The target is a bacterial thioredoxin-dependent peroxiredoxin.

Target sequence: MQSGELAPDFELTDQHGTPRSLSGLLTGGLVVLFFYPAAMTAGCGAENRHFRDLANRFATLGAQPVGVSPDPVDKQSRFAAENSLEFPLLSDRDAEVARGFGVRRGFGPLPVKRHTFVLDRDRRVLHVIRSEFRMAAHADRAIEFLRARN

Starting nanobody, numbered sequentially along the chain: EVQLVESGGGLVQPGGSLRLSCAASGRLDDLIFIGWYRQAPGKGRELVAGIRVFTDSTGYADSVKGRFTISRDNAKNTLYLQMNSLRPEDTAVYYCAFVFDYWLLDEVILQTYWGQGTLVTVSS

The two are predicted to dock like this:
């Protein structure tokens, strides 16, 4: 999925058991939707904590981080509690939302690609960050894009 | 370190069966994926079957689905591949792989440890 494309809408359950839709999340502003392969791993922990540490910067820029992974709701809940994550962590058990964004992998080591999408209220993709190795790149480059946009 | 010792390869006729084993020793913290890959002569290495450690989900290449079964024994740190209904196109060197996700110097590093490989030949 590339900049300028229309992202599919979806509904997934967050770490608190609450249904969340992409269109619903977008009513609060821009969404920084980041896909990660598995909660409770070192890399995914680092990525999520970096988004957490930059939460005030995202809020100032009118954007909300939203994480998506194939983990069940209970695991996302534990992950959020252990890492003090307050933004939504969505459970995409079959990776069907990931497939709709073109980031589902086959049966290899990582079930989803580490891609981050900056989305506007019309579900238009404004920017895509692709980094499998640099966990800080997702939040940092999203902020860089958002700052340059204003 | 992680050491992987493979066994179970050999010569078998079409329609036959083999069971591959991969015994792992060493530190297995941060293990995210274990699997069997194969490399046929003149071809690249391909993933045949794997287990995602965190979800315990299994997957298979389409060419082996229904014929091969991956399993593991966590008490013995051993990975298995049961290969049934073998065909000549299954002829390859089979490698087990243990994939780790390390956080180092602000980067994630995927480290794969490989066995030495075990040759499977399917021929009449």
């Amino acid at each position: 999925m590339q900049s300028g494309e229309l992202a599919p809408d979806f509904e997934l359950t967050d770490q608190h058991g609450t249904p969340r839709s992409l269109s619903g999340l977008l009513t609060g502003g821009l969404v920084v939707l980041f896909f990660y392969p598995a909660a409770m791993t070192a890399g995914c922990g680092a990525e999520n904590r970096h988004f957490r540490d930059l939460a005030n910067r995202f809020a100032t820029l009118g954007a909300q981080p939203v994480g998506v992974s194939p983990d069940p709701v209970d695991k996302q809940s534990r992950f959020a509690a252990e890492n003090s994550l307050e933004f939504p962590l969505l459970s995409d058990r079959d990776a069907e939302v990931a497939r709709g964004f073109g980031v589902r992998r086959g049966f290899g080591p990582l079930p989803v690609k580490r891609h981050t999408f900056v989305l506007d209220r019309d579900r238009r993709v404004l920017h895509v960050i692709r980094s499998e190795f640099r966990m800080a790149a997702h939040a940092d480059r999203a902020i860089e894009f958002l700052r340059a946009r204003n | 370190e992680v050491q992987l010792v493979e066994s179970g390869g050999g010569l078998v006729q079409p329609g036959g069966s083999l069971r591959l084993s991969c015994a792992a020793s060493g530190r297995l913290d941060d293990l995210i994926f274990i699997g069997w890959y194969r490399q046929a002569p003149g071809k690249g290495r391909e993933l045949v079957a794997g287990i995602r450690v965190f979800t315990d989900s299994t997957g298979y290449a389409d060419s082996v689905k229904g014929r091969f079964t991956i399993s593991r024994d966590n008490a013995k740190n051993t990975l298995y591949l049961q290969m049934n209904s073998l065909r000549p196109e299954d002829t390859a060197v089979y490698y087990c792989a243990f994939v780790f996700d390390y956080w180092l110097l602000d980067e994630v590093i995927l480290q794969t440890y490989w066995g030495q490989g075990t040759l499977v030949t399917v021929s009449s």

Every structure and outcome here is a computed prediction, with no laboratory measurement behind it.

The first candidate changes the binder's Arg52 to Leu, in CDR2, and predicted binding is about the same. Arginine hydrogen-bonds to the backbone of target Gly106 and Gly108 and rests against Phe107 and Pro111. Leucine cannot make those bonds, but it lies against Pro109 and Pro111, while the binder's Leu110 meets the target's Leu110. Nonpolar contact may offset the lost bonds. The starting design remains the parent, the best design so far, on which each candidate is built.

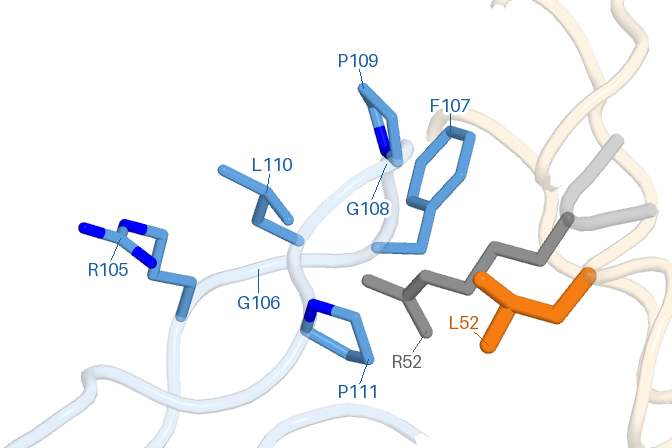
Arg52 to Leu beside the target's Gly106 to Pro111 loop, with the old side chain gray, the new one orange and target residues blue. Dashes in these pictures mark polar contacts in a single prediction; only those that persist from model to model count as bonds in the text.

Changing Trp103 to Leu in CDR3 makes predicted binding stronger. Tryptophan touches target Ala46 and Met135, whereas leucine keeps Ala46 and trades Met135 for Ala42. A smaller hydrophobic side chain plausibly sits more comfortably against these helical alanines. This candidate becomes the parent.

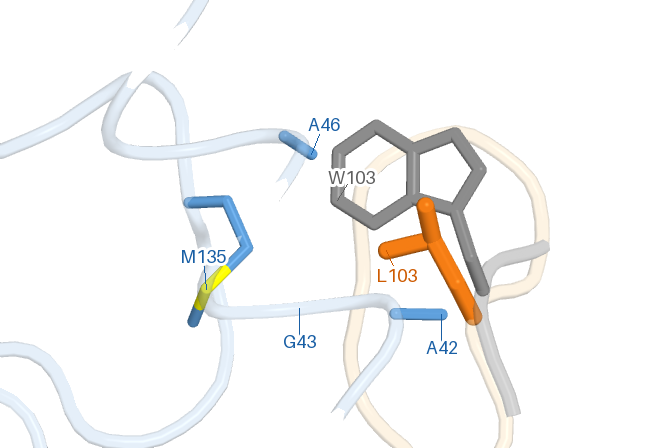
Trp103 to Leu, with target Ala42, Gly43, Ala46 and Met135.

With Ile32 to Val in CDR1, predicted binding is weaker. Isoleucine only grazes target Thr41, Pro109 and Leu110, and valine, one carbon shorter, grazes Thr41 alone. Even light contact with the target loop may be worth something, so Ile32 stays.

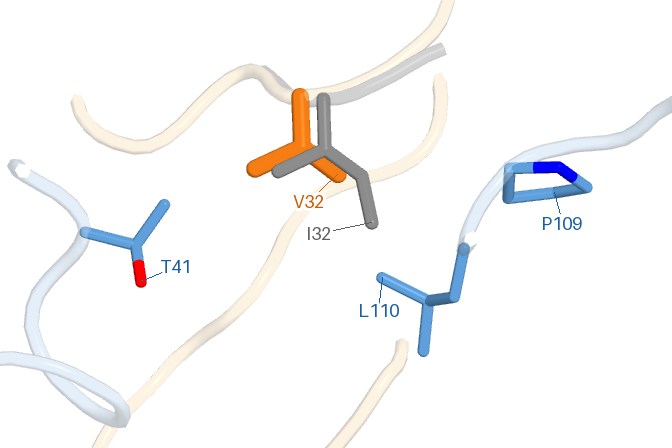
Ile32 to Val, with target Thr41, Pro109 and Leu110.

The next candidate pairs Phe54 to Tyr with Thr55 to Ser in CDR2, and predicted binding is stronger. Phenylalanine lies against target Ala38 and Met40. Tyrosine contacts Ala38 and Pro111, hydrogen-bonds to the backbone of Pro109, and bonds to Lys75 through its own backbone. Ser55 brushes Lys75, where threonine has no lasting contact, and the binder's Glu107 settles against target Arg134. The tyrosine hydroxyl is an appealing explanation, but the substitutions arrive together and neither can take the credit alone. Both pass into the new parent.

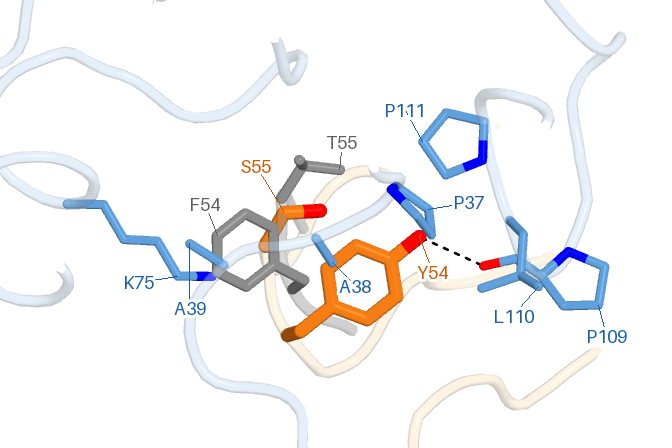
Phe54 to Tyr and Thr55 to Ser, with target Ala38, Lys75, Pro109 and Pro111.

Combining Tyr54 to Glu with Asp106 to Glu in CDR3 gives weaker predicted binding. Glu54 forms a salt bridge with target Lys75 but gives up tyrosine's contacts with Ala38, Pro109 and Pro111. Asp106 has a backbone-to-backbone hydrogen bond with target Met135, while Glu106 merely skims the stretch from Phe133 to Ala136. Either loss could be responsible, and neither substitution is kept.

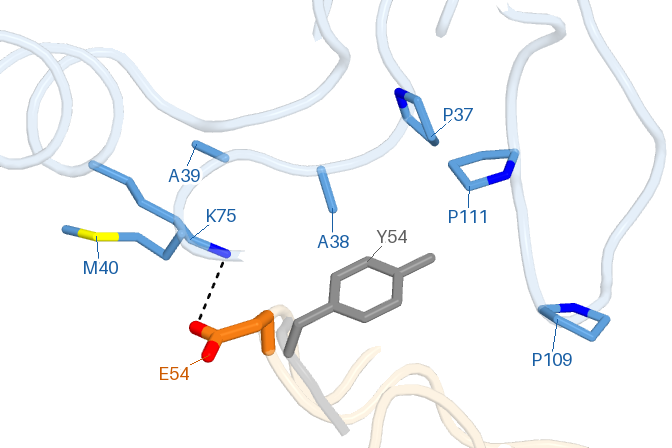
Tyr54 to Glu, with target Ala38, Lys75, Pro109 and Pro111.

Shortening Glu107 to Asp in CDR3 leaves predicted binding essentially unchanged. Both side chains lie against target Arg134, and aspartate adds a salt bridge to it. Surface ion pairs often contribute little because water competes for both charges, which may be the case here. The parent keeps Glu107.

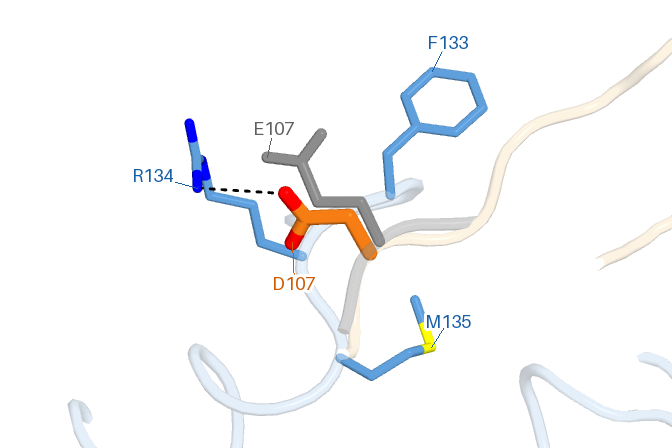
Glu107 to Asp, with target Phe133, Arg134 and Met135.

For Phe33 to Val in CDR1, predicted binding is far weaker. The parent's ring lies on target Gly108 and Pro109, and with valine no reliable arrangement of the complex emerges. Glycine leaves its backbone exposed and proline offers a nonpolar ring, so together they suit a flat aromatic partner that valine is probably too small to replace. Phe33 stays.

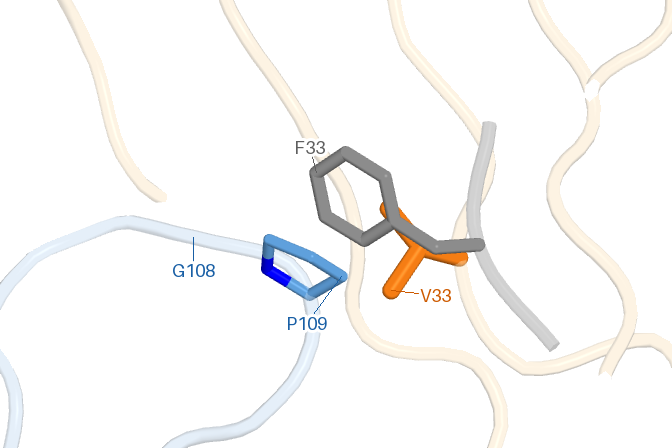
Phe33 to Val, with target Gly108 and Pro109.

Predicted binding holds about level with Ile32 to Leu. Isoleucine sits at the fringe of target Thr41 and Leu110, while leucine presses on Leu110, and the binder's framework Ala61 picks up target Phe107. Read alongside valine, this suggests that size matters more here than branching. The parent is unchanged.

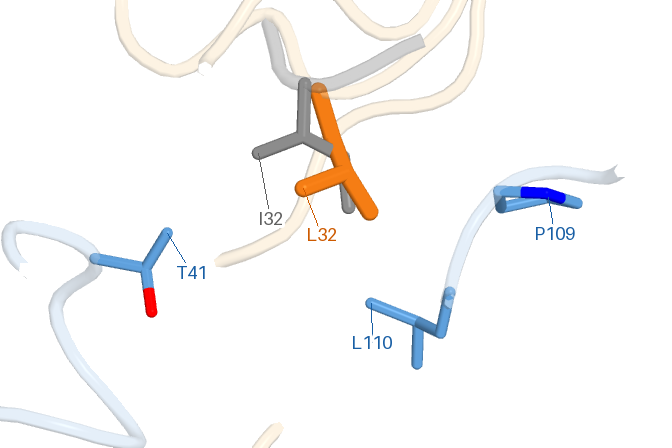
Ile32 to Leu, with target Thr41, Pro109 and Leu110.

Phe33 to Val now appears with Gly50 to Arg in CDR2, and predicted binding is much weaker. Val33 touches target Pro109 but loses Gly108. Where Gly50 hardly reaches target Phe107, arginine leans on it and hydrogen-bonds to the backbone of Phe107 and Gly108. Elsewhere, binder Arg52 bonds to the Pro109 backbone and Ala61 meets Phe107, while Glu107 leaves target Arg134. The new contacts do not appear to make up for the missing ring, though the effect of Arg50 alone is unknown. Neither substitution carries forward.

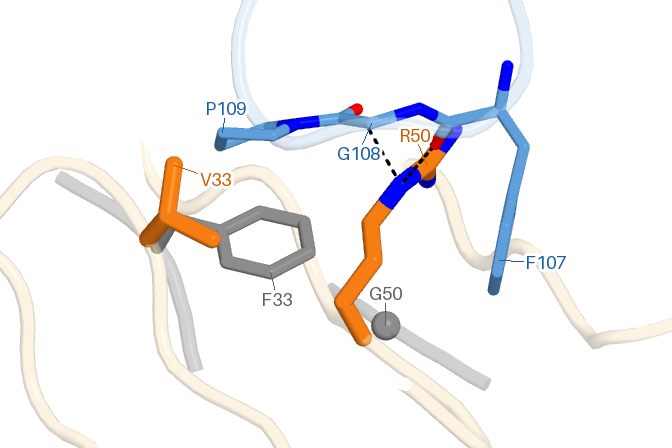
Phe33 to Val and Gly50 to Arg, with target Phe107, Gly108 and Pro109.

On its own, Tyr54 to Asp weakens predicted binding. Like glutamate, aspartate forms a salt bridge with target Lys75 and loses tyrosine's contacts with Ala38, Pro109 and Pro111. It also brings its negative charge close to target Asp71. Lost packing and repulsion probably outweigh the ion pair, so Tyr54 is retained.

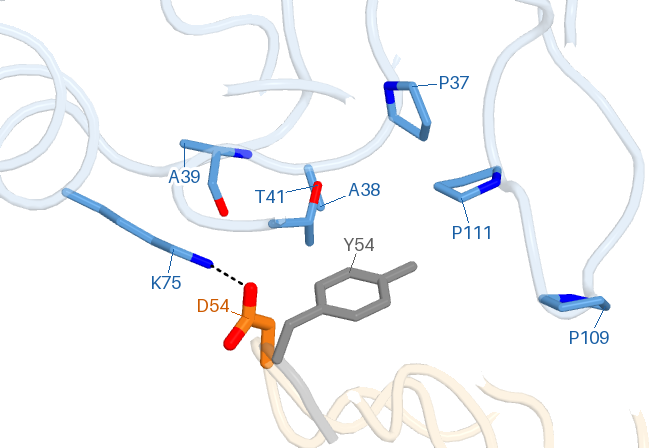
Tyr54 to Asp, with target Ala38, Lys75, Pro109 and Pro111.

When the substitution is Phe33 to Ile, predicted binding is far weaker. The ring's contact with target Gly108 and Pro109 gives way to a complex that cannot be modelled with confidence. Isoleucine is larger than valine and strongly hydrophobic, so hydrophobicity alone seems insufficient. The parent stands.

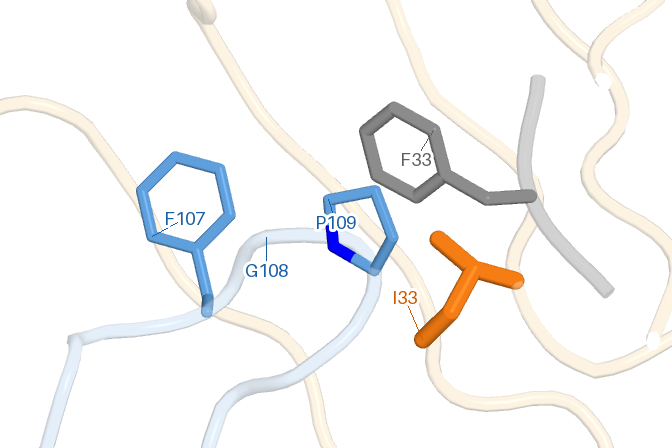
Phe33 to Ile, with target Phe107, Gly108 and Pro109.

Gly50 to Asp yields much weaker predicted binding. Glycine lies just within reach of target Phe107, and the aspartate variant has no dependable placement on the target. A carboxylate may be poorly accommodated beside that nonpolar ring, though there are no contacts to confirm it. Gly50 stays.

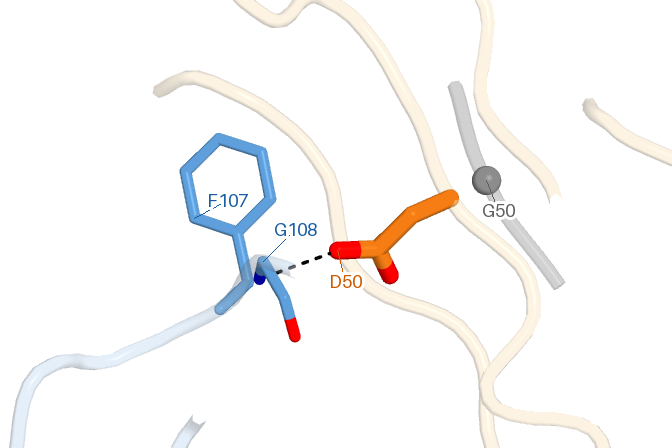
Gly50 to Asp, with target Phe107 and Gly108.

Changing Val108 to Pro in CDR3 makes predicted binding far weaker. Valine rests on target Met135 and shares a backbone-to-backbone hydrogen bond with Phe133, while the proline variant finds no convincing binding arrangement. Proline has no amide hydrogen and restricts the backbone, either of which could disrupt this pairing. It is not kept.

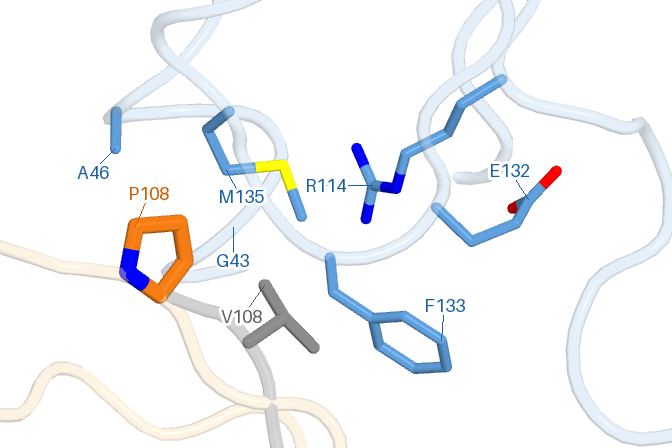
Val108 to Pro, with target Phe133 and Met135.

With Phe33 to Arg, predicted binding is much weaker. No trustworthy complex results, so there are no new contacts to compare with the ring's seat on target Gly108 and Pro109. Arginine has length, but it is flexible and charged. Together with valine and isoleucine, it points to a need for a broad, rigid, nonpolar face. Phe33 remains.

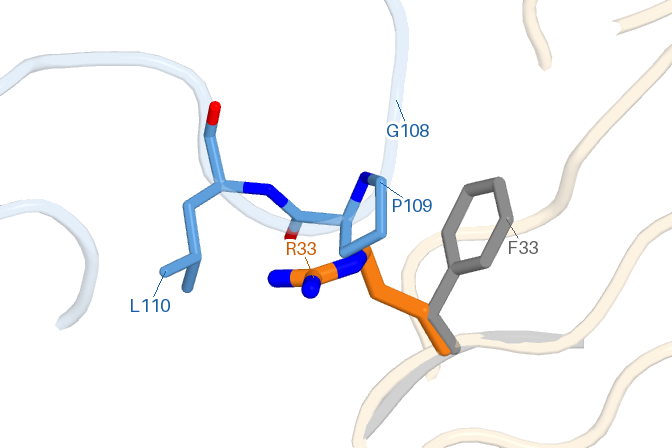
Phe33 to Arg, laid onto the parent's pose, with target Gly108, Pro109 and Leu110.

A candidate carrying Tyr54 to Gly and Val108 to Leu has weaker predicted binding. Glycine sheds tyrosine's packing and hydrogen bonds, leaving only a glancing contact with target Lys75. Leu108 preserves valine's backbone bond to target Phe133 and its contact with Met135, and adds packing against Phe133. The binder's Glu107 loses target Arg134. Removing the tyrosine is the likelier cost, but leucine is not tested separately, and both substitutions are dropped.

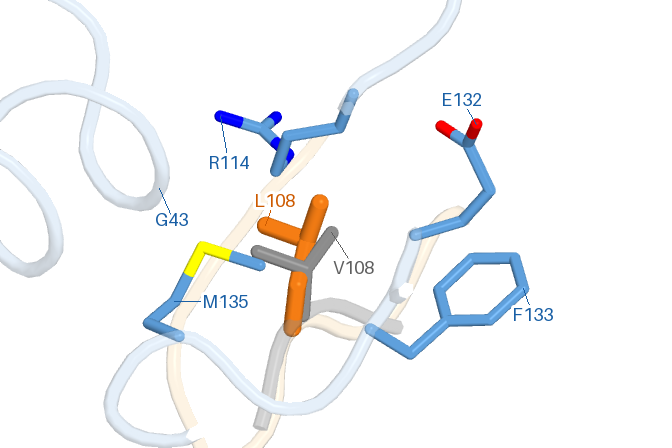
Val108 to Leu, with target Gly43, Phe133 and Met135.

Changing Arg52 to Tyr makes predicted binding far stronger. In this parent, arginine hydrogen-bonds to the backbone of target Gly108 and touches Pro111. Tyrosine keeps a bond to that backbone and spreads across Gly108, Pro109 and Pro111. Nearby, binder Ile32 settles on target Thr41, and Tyr54 shifts to Ala39 and Met40, giving up Ala38 and its bond to Pro109. Tyrosine seems to combine the hydrogen bonding of arginine with the proline packing seen for leucine. The substitution is kept.

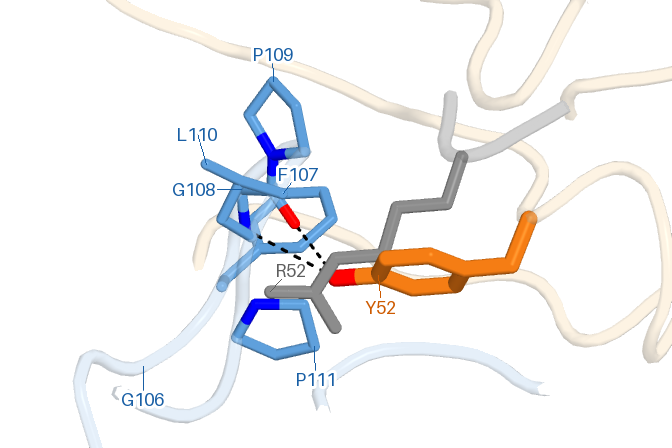
Arg52 to Tyr, with target Gly108, Pro109 and Pro111.

This last candidate is the best overall, carrying Arg52 to Tyr, Phe54 to Tyr, Thr55 to Ser and Trp103 to Leu. Its interface is modelled with confidence, and predicted binding is far stronger than at the start.

Final sequence: EVQLVESGGGLVQPGGSLRLSCAASGRLDDLIFIGWYRQAPGKGRELVAGIYVYSDSTGYADSVKGRFTISRDNAKNTLYLQMNSLRPEDTAVYYCAFVFDYLLLDEVILQTYWGQGTLVTVSS

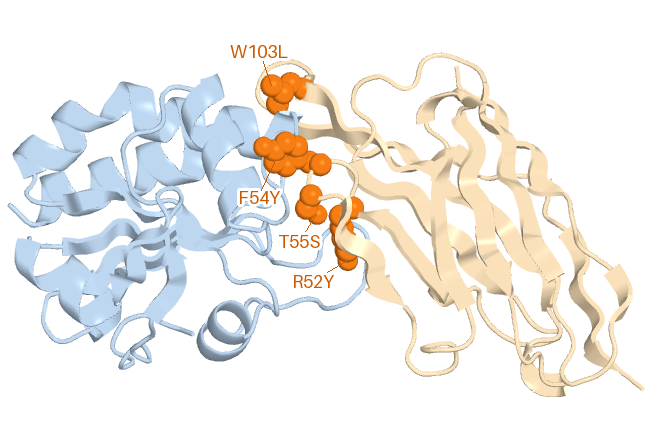
The final complex, with the target pale blue, the binder pale orange and the side chains that differ from the start as orange spheres.

Against this target, the predictions favor aromatic cover for the loop from Phe107 to Pro111. On the binder, that means phenylalanine at 33 and, at 52, a tyrosine that both packs and hydrogen-bonds, supported by Leu47, Val99 and Leu110. Position 54 does well with tyrosine, which ends up against target Ala39, Met40 and Lys75 and bonds to the backbone of Lys75 and Phe79. Position 32 accepts isoleucine or leucine.

In CDR3, the predictions prefer leucine to tryptophan at 103, against target Ala42 and Ala46, and favor a nonpolar residue at 108 whose backbone can pair with target Phe133. Either acid serves at 107. Binder Asp101 bonds to the backbone of target Ala42 and Gly43, and Ser57 to target Arg93, though neither position is varied.

The choices to avoid are valine, isoleucine or arginine at 33, valine at 32, aspartate at 50, proline at 108, and trading the ring at 54 for an acid or, probably, glycine. Predicted binding here appears to gain more from well-fitted packing and hydrogen bonds to the target's backbone than from added salt bridges.